Researcher: The target is acyl carrier protein from Pseudomonadota: MTNEEQSRTDIRRFVLEDLLLNDAASMPKDDESFLDTGTIDSTGVLEIVMFLEQSYKFKVLDRELVPENLDSIDRLVDFVKRKTHAA

The starting nanobody, numbered sequentially along its chain, is: QVQLVESGGGSVQAGGSLRLSCAASGRTSSLAGTAWFRQAPGKERENVAVIYFWLGLTYYAESVKGRFTISRDNAKNTVYLQMNSLKPEDTAVYYCAAFDSDGPGDSGFGDPDYWGQGTQVTVSS

The two are predicted to dock like this:
């Protein structure tokens, strides 16, 4: 399993289990916006940020709190890839 | 490539209110947020309030919580600071600052990419 495949699995699990409380019907597709669909609110996005910081040992900067980095599972996976390769 | 222009400063008696505006122009599409800082004479500049544009989250210094409100007009590239219940210790030059999502740096709060010229707020007792 690639690092990208592993981070996607970890992020999906966190979203489903910790934020959606195992309500699989509410789970967004990997390319769906969290905030536009309303499946995950801004508080939930911040919980995802804390999860990423703990799991991958980087800090999310204030300037990085933008939808291009954080507003879907695909974007989170790409963001983790960028943060862990840029360090 | 981003210019920030503050307005709305002035003199007011303690207990009064002022509203500051920060108008942004130039390449504003990559801005992630805007903040207000202030600097009193002989003191270090301090962060007063922050707004993060996408999440809509706000932060306030403890000394201003419940009295100051930061807000944004999403259509106009303008951020406001509503200052109520003003005290003499709020006297300072207030600066608008902005964070570029593409900017350099690894600092947390208080490392903005762009700064305005400042506007004086004077609160008399």
């Amino acid at each position: 399993m690639t690092n990208e495949e592993q981070s996607r699995t970890d992020i999906r699990r966190f979203v489903l289990e910790d934020l959606l409380l195992n309500d699989a019907a509410s789970m967004p597709k990997d390319d769906e916006s969290f905030l536009d669909t309303g499946t995950i609110d801004s508080t939930g996005v911040l919980e995802i940020v804390m999860f990423l910081e703990q799991s991958y040992k980087f800090k999310v900067l204030d300037r990085e709190l933008v939808p291009e980095n954080l507003d879907s599972i695909d974007r989170l996976v790409d963001f983790v890839k960028r943060k862990t390769h840029a360090a | 490539q981003v210019q920030l222009v503050e307005s709305g400063g002035g003199s007011v008696q303690a207990g009064g209110s002022l509203r500051l505006s920060c108008a942004a122009s130039g390449r504003t599409s990559s801005l992630a947020g805007t903040a207000w800082f202030r600097q009193a004479p002989g003191k270090e500049r301090e962060n007063v309030a922050v707004i993060y544009f996408w999440l809509g989250l706000t932060y306030y210094a403890e000394s201003v919580k419940g009295r100051f409100t930061i807000s944004r007009d999403n259509a106009k590239n303008t951020v406001y600071l509503q200052m109520n219940s003003l005290k003499p210790e709020d006297t300072a030059v207030y600066y608008c600052a902005a964070f570029d999502s593409d900017g350099p740096g690894d600092s947390g709060f208080g490392d903005p990419d762009y700064w305005g010229q400042g506007t004086q707020v004077t609160v008399s007792s």

Modeller: All structures and binding changes here are computed, not measured.

Researcher: The first mutant carries W54F, P104Y and D111Q. The binder's W54, in CDR2, lies against target L35, V45, L65, V66, P67, L70 and D71. In CDR3, P104's backbone hydrogen-bonds to target R63, which D111 grazes. Is affinity better than the starting parent's?

Modeller: No, predicted affinity is far poorer, and no reliable pose emerges. Phenylalanine may cover that broad, mostly hydrophobic patch less well, though any of the mutations could be responsible.

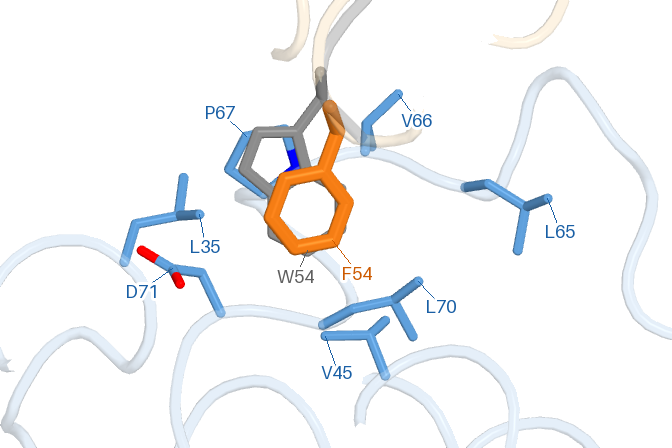
W54F, with the old side chain gray, the new one orange and target residues, including L35, V45, V66 and L70, blue. The close-ups each come from a single predicted structure, whose polar contacts are dashed; the description keeps to bonds found in a majority of the models.

Researcher: What do D100Y, S101D and S107R in CDR3 do to affinity? D100's backbone bonds to target R63, S101 rests on target V66, and S107 brushes target L61.

Modeller: They lower predicted affinity sharply, leaving the pose uncertain. A charge beside hydrophobic V66, or an arginine near the target's positive R63, could be unfavorable.

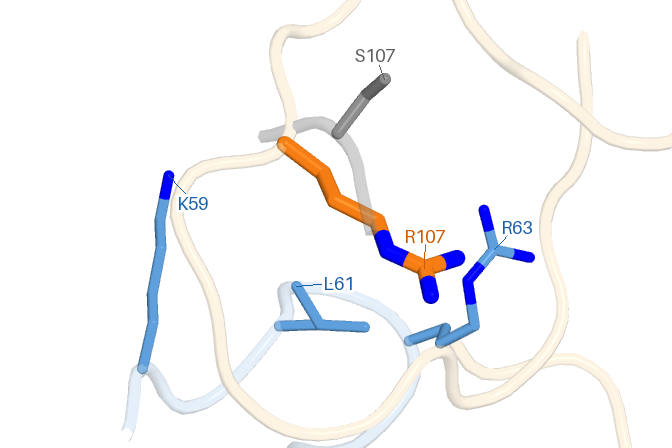
S107R laid onto the parent's pose, near target K59, L61 and R63.

Researcher: D106, also in CDR3, only skims target L61. Estimate whether D106I improves, impairs or maintains binding.

Modeller: It likely maintains it. Isoleucine finds no steady partner, while the binder loses Y52's hydrogen bond to target D62 and L57's contact with target L46. Those losses don't explain the level outcome. The parent stays.

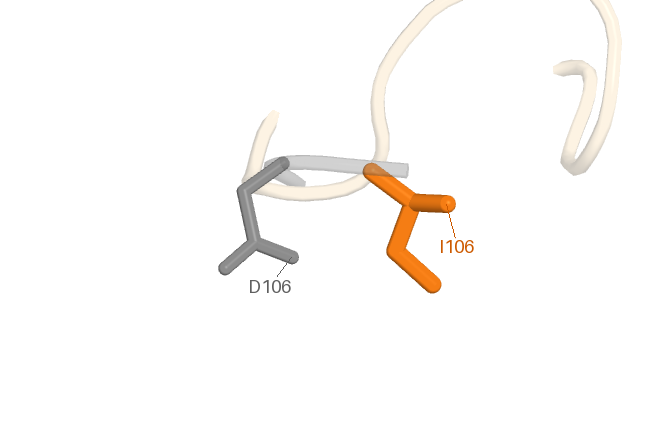
D106I, with the old binder laid onto the new pose and no target residue close enough to draw.

Researcher: F99 in CDR3 has no steady target contact, and D100 bonds to target R63 through its backbone. Does F99L with D100W give better affinity?

Modeller: Yes, predicted affinity is better, and this becomes the parent. L99 now lies against R63, and W100 keeps the backbone bond. Leucine may suit the hydrocarbon stem of that arginine, but the mutations' effects aren't separated.

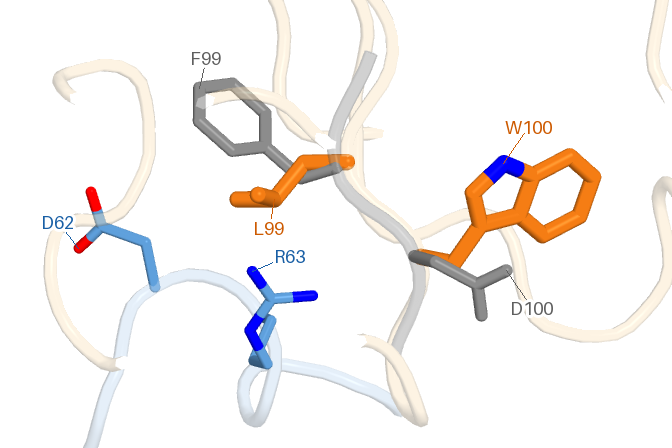
F99L and D100W beside target D62 and R63.

Researcher: In this parent, S101 touches target V66 and D106 sits against target L61. What do S101T and D106G do?

Modeller: They lower predicted affinity. T101 still meets V66, but G106 only grazes target L61 and R63, and the binder's L55 loses target V45. Slightly looser packing may be the cost.

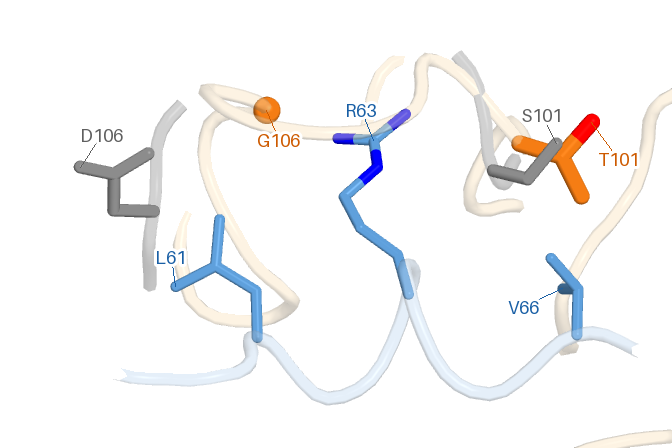
S101T and D106G with target L61, R63 and V66.

Researcher: Estimate the effect of Y52N, L99R and D106T. Y52 in CDR2 both leans on and hydrogen-bonds to target D62, while L99 contacts target R63 and D106 target L61.

Modeller: They likely impair binding severely, and no dependable pose is found. Asparagine lacks tyrosine's reach, and R99 would bring a positive charge toward R63. Either might matter.

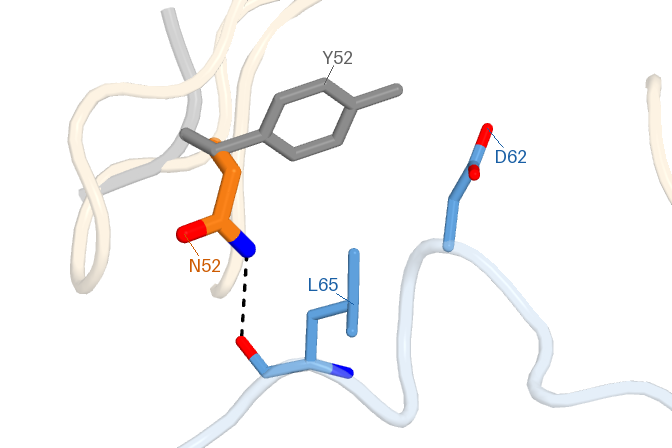
Y52N near target D62 and L65.

Researcher: Does W54M alone, at the tryptophan covering the target's patch around V45, V66 and L70, give better affinity?

Modeller: No, predicted affinity is far poorer, with no convincing pose. Methionine is hydrophobic too, so I infer that the patch needs tryptophan's broad, rigid surface as well as its nonpolar character.

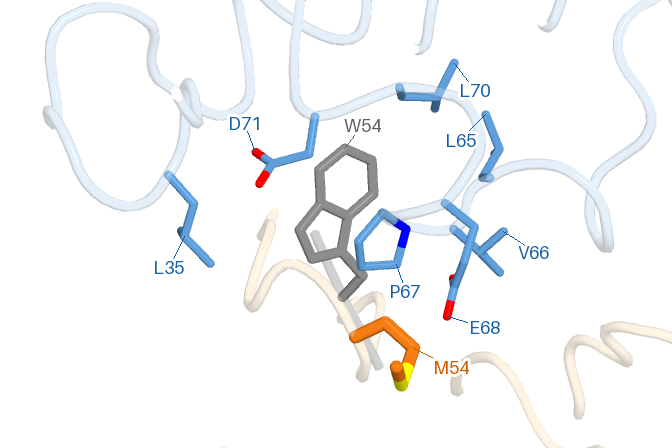
W54M among target L35, L65, V66, P67 and L70.

Researcher: What do L55Q and P104F do? L55 in CDR2 nestles against target S42, V45 and L46, and P104's backbone bonds to target R63.

Modeller: They lower predicted affinity greatly, and the binder can't be placed reliably. A polar amide probably suits V45 and L46 poorly, though a bulky ring at 104 could also disturb CDR3.

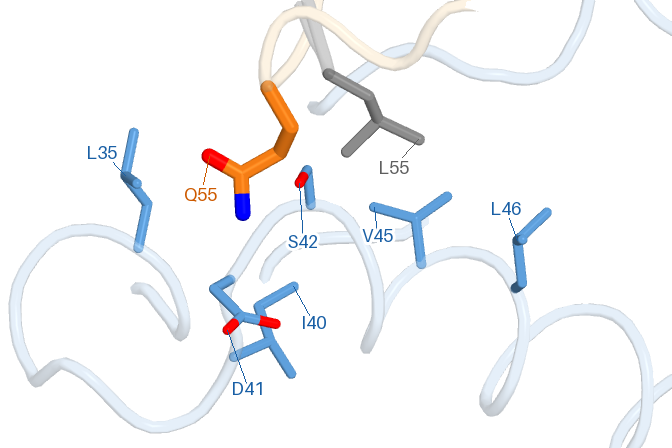
L55Q near target S42, V45 and L46.

Researcher: Estimate how Y52D with G108T affects binding. Y52 hydrogen-bonds to target D62, which G108 in CDR3 just brushes.

Modeller: It likely impairs binding badly, leaving no trustworthy pose. Aspartate would face D62 with a like charge, and threonine may restrict a bend that glycine allows.

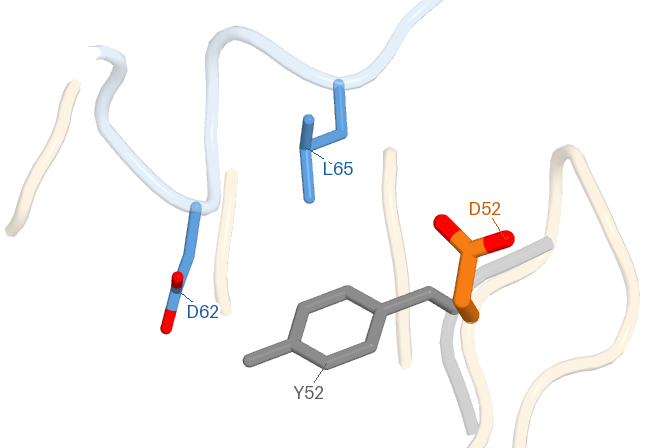
Y52D laid onto the parent's pose, near target D62 and L65.

Researcher: D102 in CDR3 makes no lasting target contact. Does D102G give better affinity?

Modeller: No, predicted affinity is about equal. Glycine makes no steady contact either, so this side chain seems dispensable. The parent is unchanged.

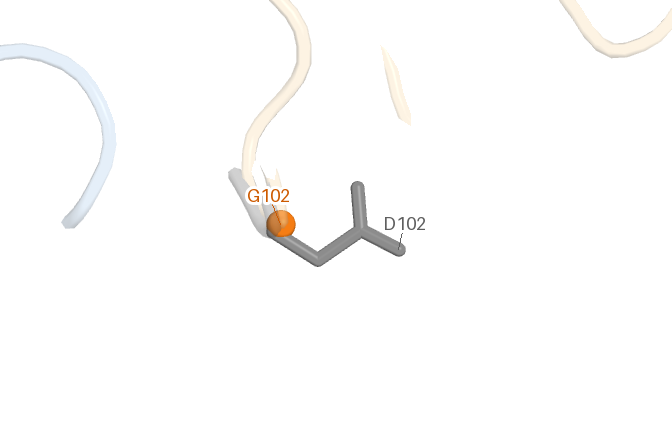
D102G, with no target residue close enough to draw.

Researcher: What does P104D do, at the proline whose backbone bonds to target R63?

Modeller: Nothing meaningful; predicted affinity holds steady, and the parent stays. D104 keeps the backbone bond, so proline itself appears unnecessary. The added negative charge near R63 brings no evident gain.

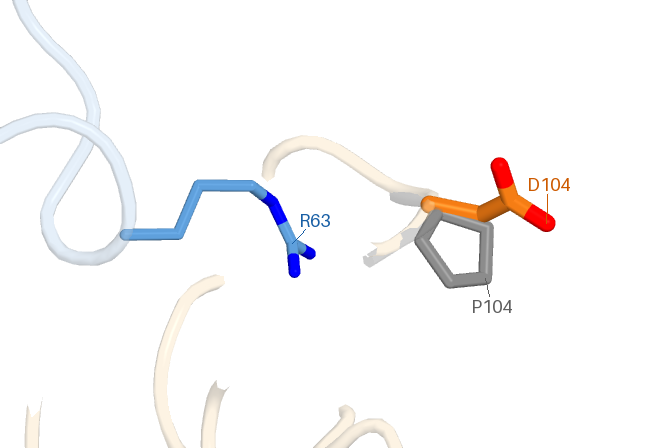
P104D beside target R63.

Researcher: Estimate the effect of W54N, S101W and P104Y. W54 spans the target's hydrophobic patch, S101 meets target V66, and P104 bonds to target R63.

Modeller: They likely impair binding heavily, with no credible pose. Small, polar asparagine is a poor match for the patch, and the new CDR3 rings may add crowding.

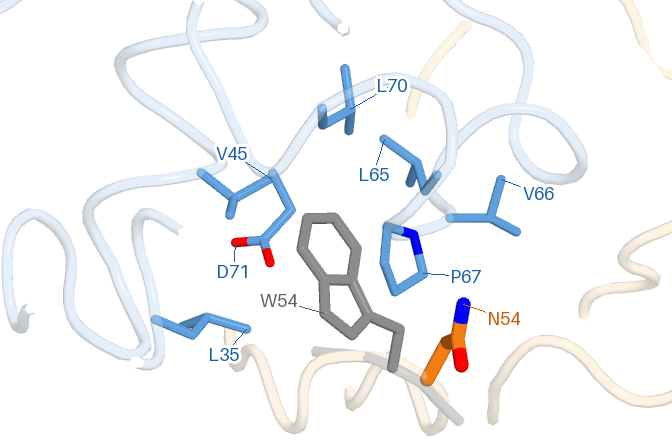
W54N with target L35, V45, V66 and L70.

Researcher: Y52 bonds to target D62, G108 grazes it, and D113 in CDR3 forms a salt bridge with target R63. Do Y52S, G108S and D113E give better affinity?

Modeller: No, predicted affinity is far poorer, and the pose is unresolved. Serine's hydroxyl probably falls short of D62, and the longer glutamate could misalign the salt bridge.

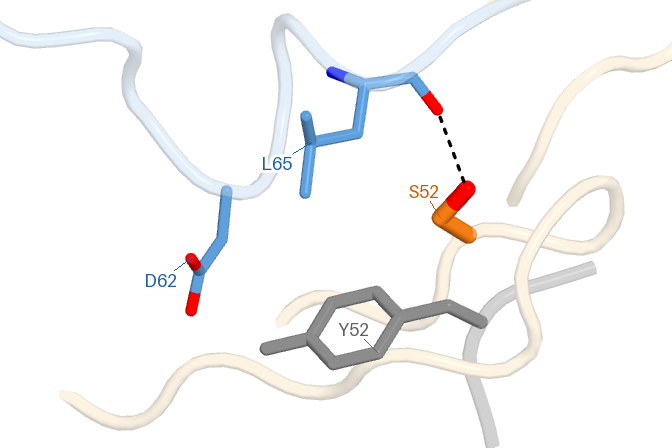
Y52S near target D62 and L65.

Researcher: What do W100D, D102G and P104D do together? The backbones of W100 and P104 bond to target R63, and D102 has no steady partner.

Modeller: They raise predicted affinity, making this the parent. D104 keeps its bond, D100 only grazes R63, G102 stays free, and the binder's Y52 gains contact with target L65. D102G and P104D were each neutral alone, so the restored aspartate or the combination may be responsible, perhaps through charge attraction to R63.

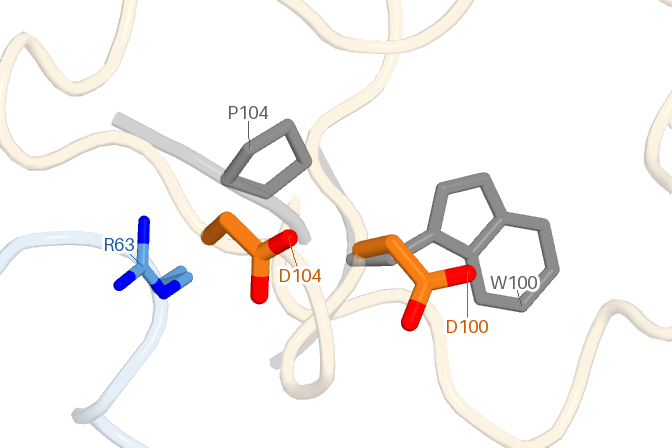
W100D and P104D around target R63.

Researcher: L99 now lies against target D62 and R63, and S101 against target V66. Estimate the effect of L99I with S101Y.

Modeller: It likely impairs binding greatly. Both new residues keep those partners, but the binder's Y52 loses target L65. That hardly explains so large a drop; isoleucine's branching or tyrosine's bulk may strain the loop.

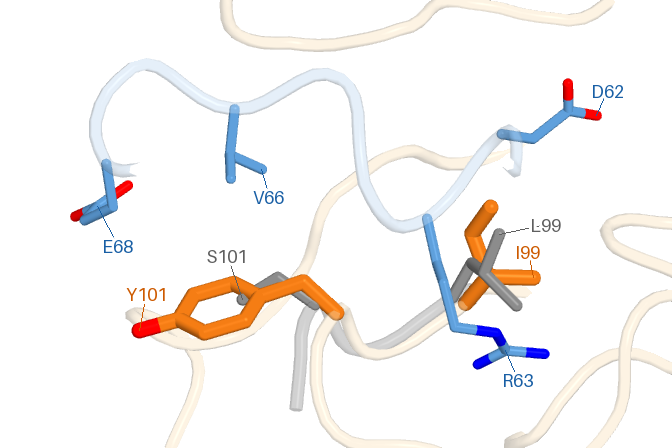
L99I and S101Y with target D62, R63, V66 and E68.

Researcher: F53 in CDR2 has no steady target contact. Does F53L give better affinity?

Modeller: Yes, predicted affinity is better, and the mutant becomes the parent. L53 has no steady contact either, but the binder's F109 gains one with target D62. The effect is presumably indirect, perhaps through how the loops settle.

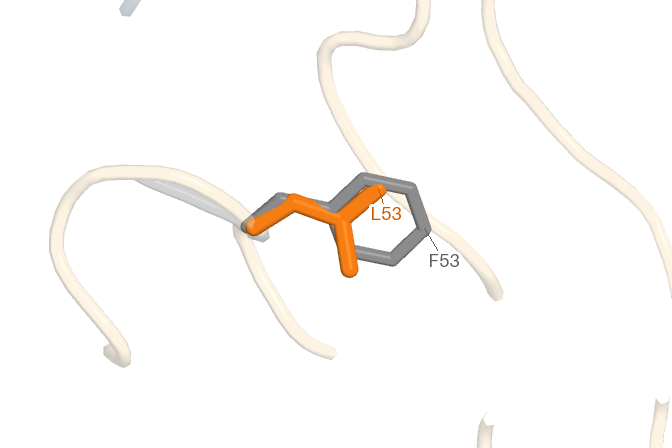
F53L, with no target residue close enough to draw.

Researcher: What do Y52H and W54H do? Y52 bonds to target D62 and touches target L65, while W54 covers the hydrophobic patch.

Modeller: They lower predicted affinity steeply. H52 keeps tyrosine's contacts and the binder's L55 picks up L65, but H54 holds only target V66 and P67. Lost coverage at 54 is the likelier cause, consistent with W54M.

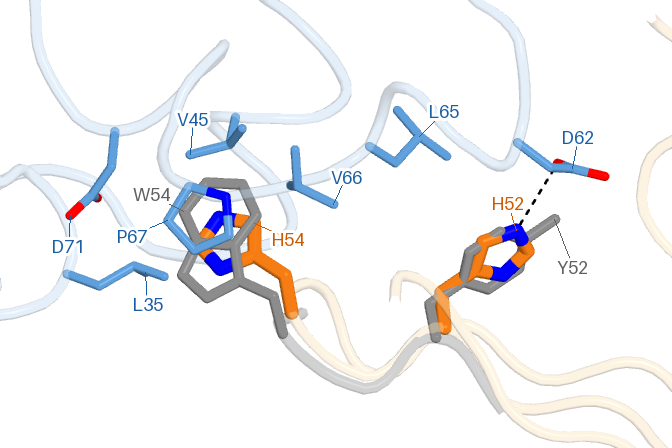
Y52H and W54H with target V45, D62, L65, V66 and P67.

Researcher: Estimate the effect of L99I, S101Y and G103S. L99 contacts target D62 and R63, S101 touches target V66, and G103 in CDR3 skims R63.

Modeller: They likely impair binding severely. I99 and S103 keep the old contacts and Y101 adds target E68, but the binder's D104 loses its backbone bond to R63. L99I with S101Y fared similarly before, so G103S needn't be the cause.

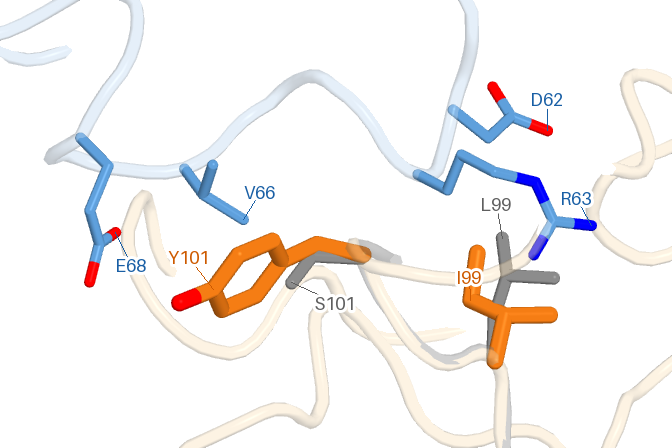
L99I and S101Y near target D62, R63, V66 and E68.

Researcher: Which design is best overall?

Modeller: The parent carrying F53L, F99L, D102G and P104D. It has a confidently modelled interface and is predicted to bind far better than the start: QVQLVESGGGSVQAGGSLRLSCAASGRTSSLAGTAWFRQAPGKERENVAVIYLWLGLTYYAESVKGRFTISRDNAKNTVYLQMNSLKPEDTAVYYCAALDSGGDGDSGFGDPDYWGQGTQVTVSS

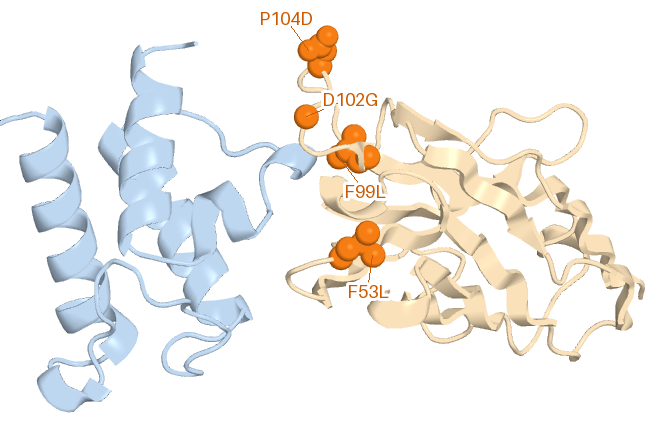
The final complex, target pale blue and binder pale orange, with side chains that differ from the start as orange spheres.

Researcher: What does this target want from a binder?

Modeller: The predictions favor a CDR2 that covers its hydrophobic surface. Tryptophan at 54 has the clearest support, spanning target L35, V45, L65, V66, P67 and L70. Leucines at 55 and 57 meet target V45 and L46, tyrosine at 52 reaches target D62 and L65, and leucine beats phenylalanine at 53.

They also favor a CDR3 that surrounds target R63, with backbone hydrogen bonds from binder positions 100, 104 and 105, a salt bridge from D113, and leucine at 99 alongside. A small serine at 101 suits target V66.

They argue against smaller residues at 54. Less certainly, since these changes came only in combination, they disfavor replacing Y52, a polar residue at 55, isoleucine or arginine at 99, and bulky rings at 101 or 104.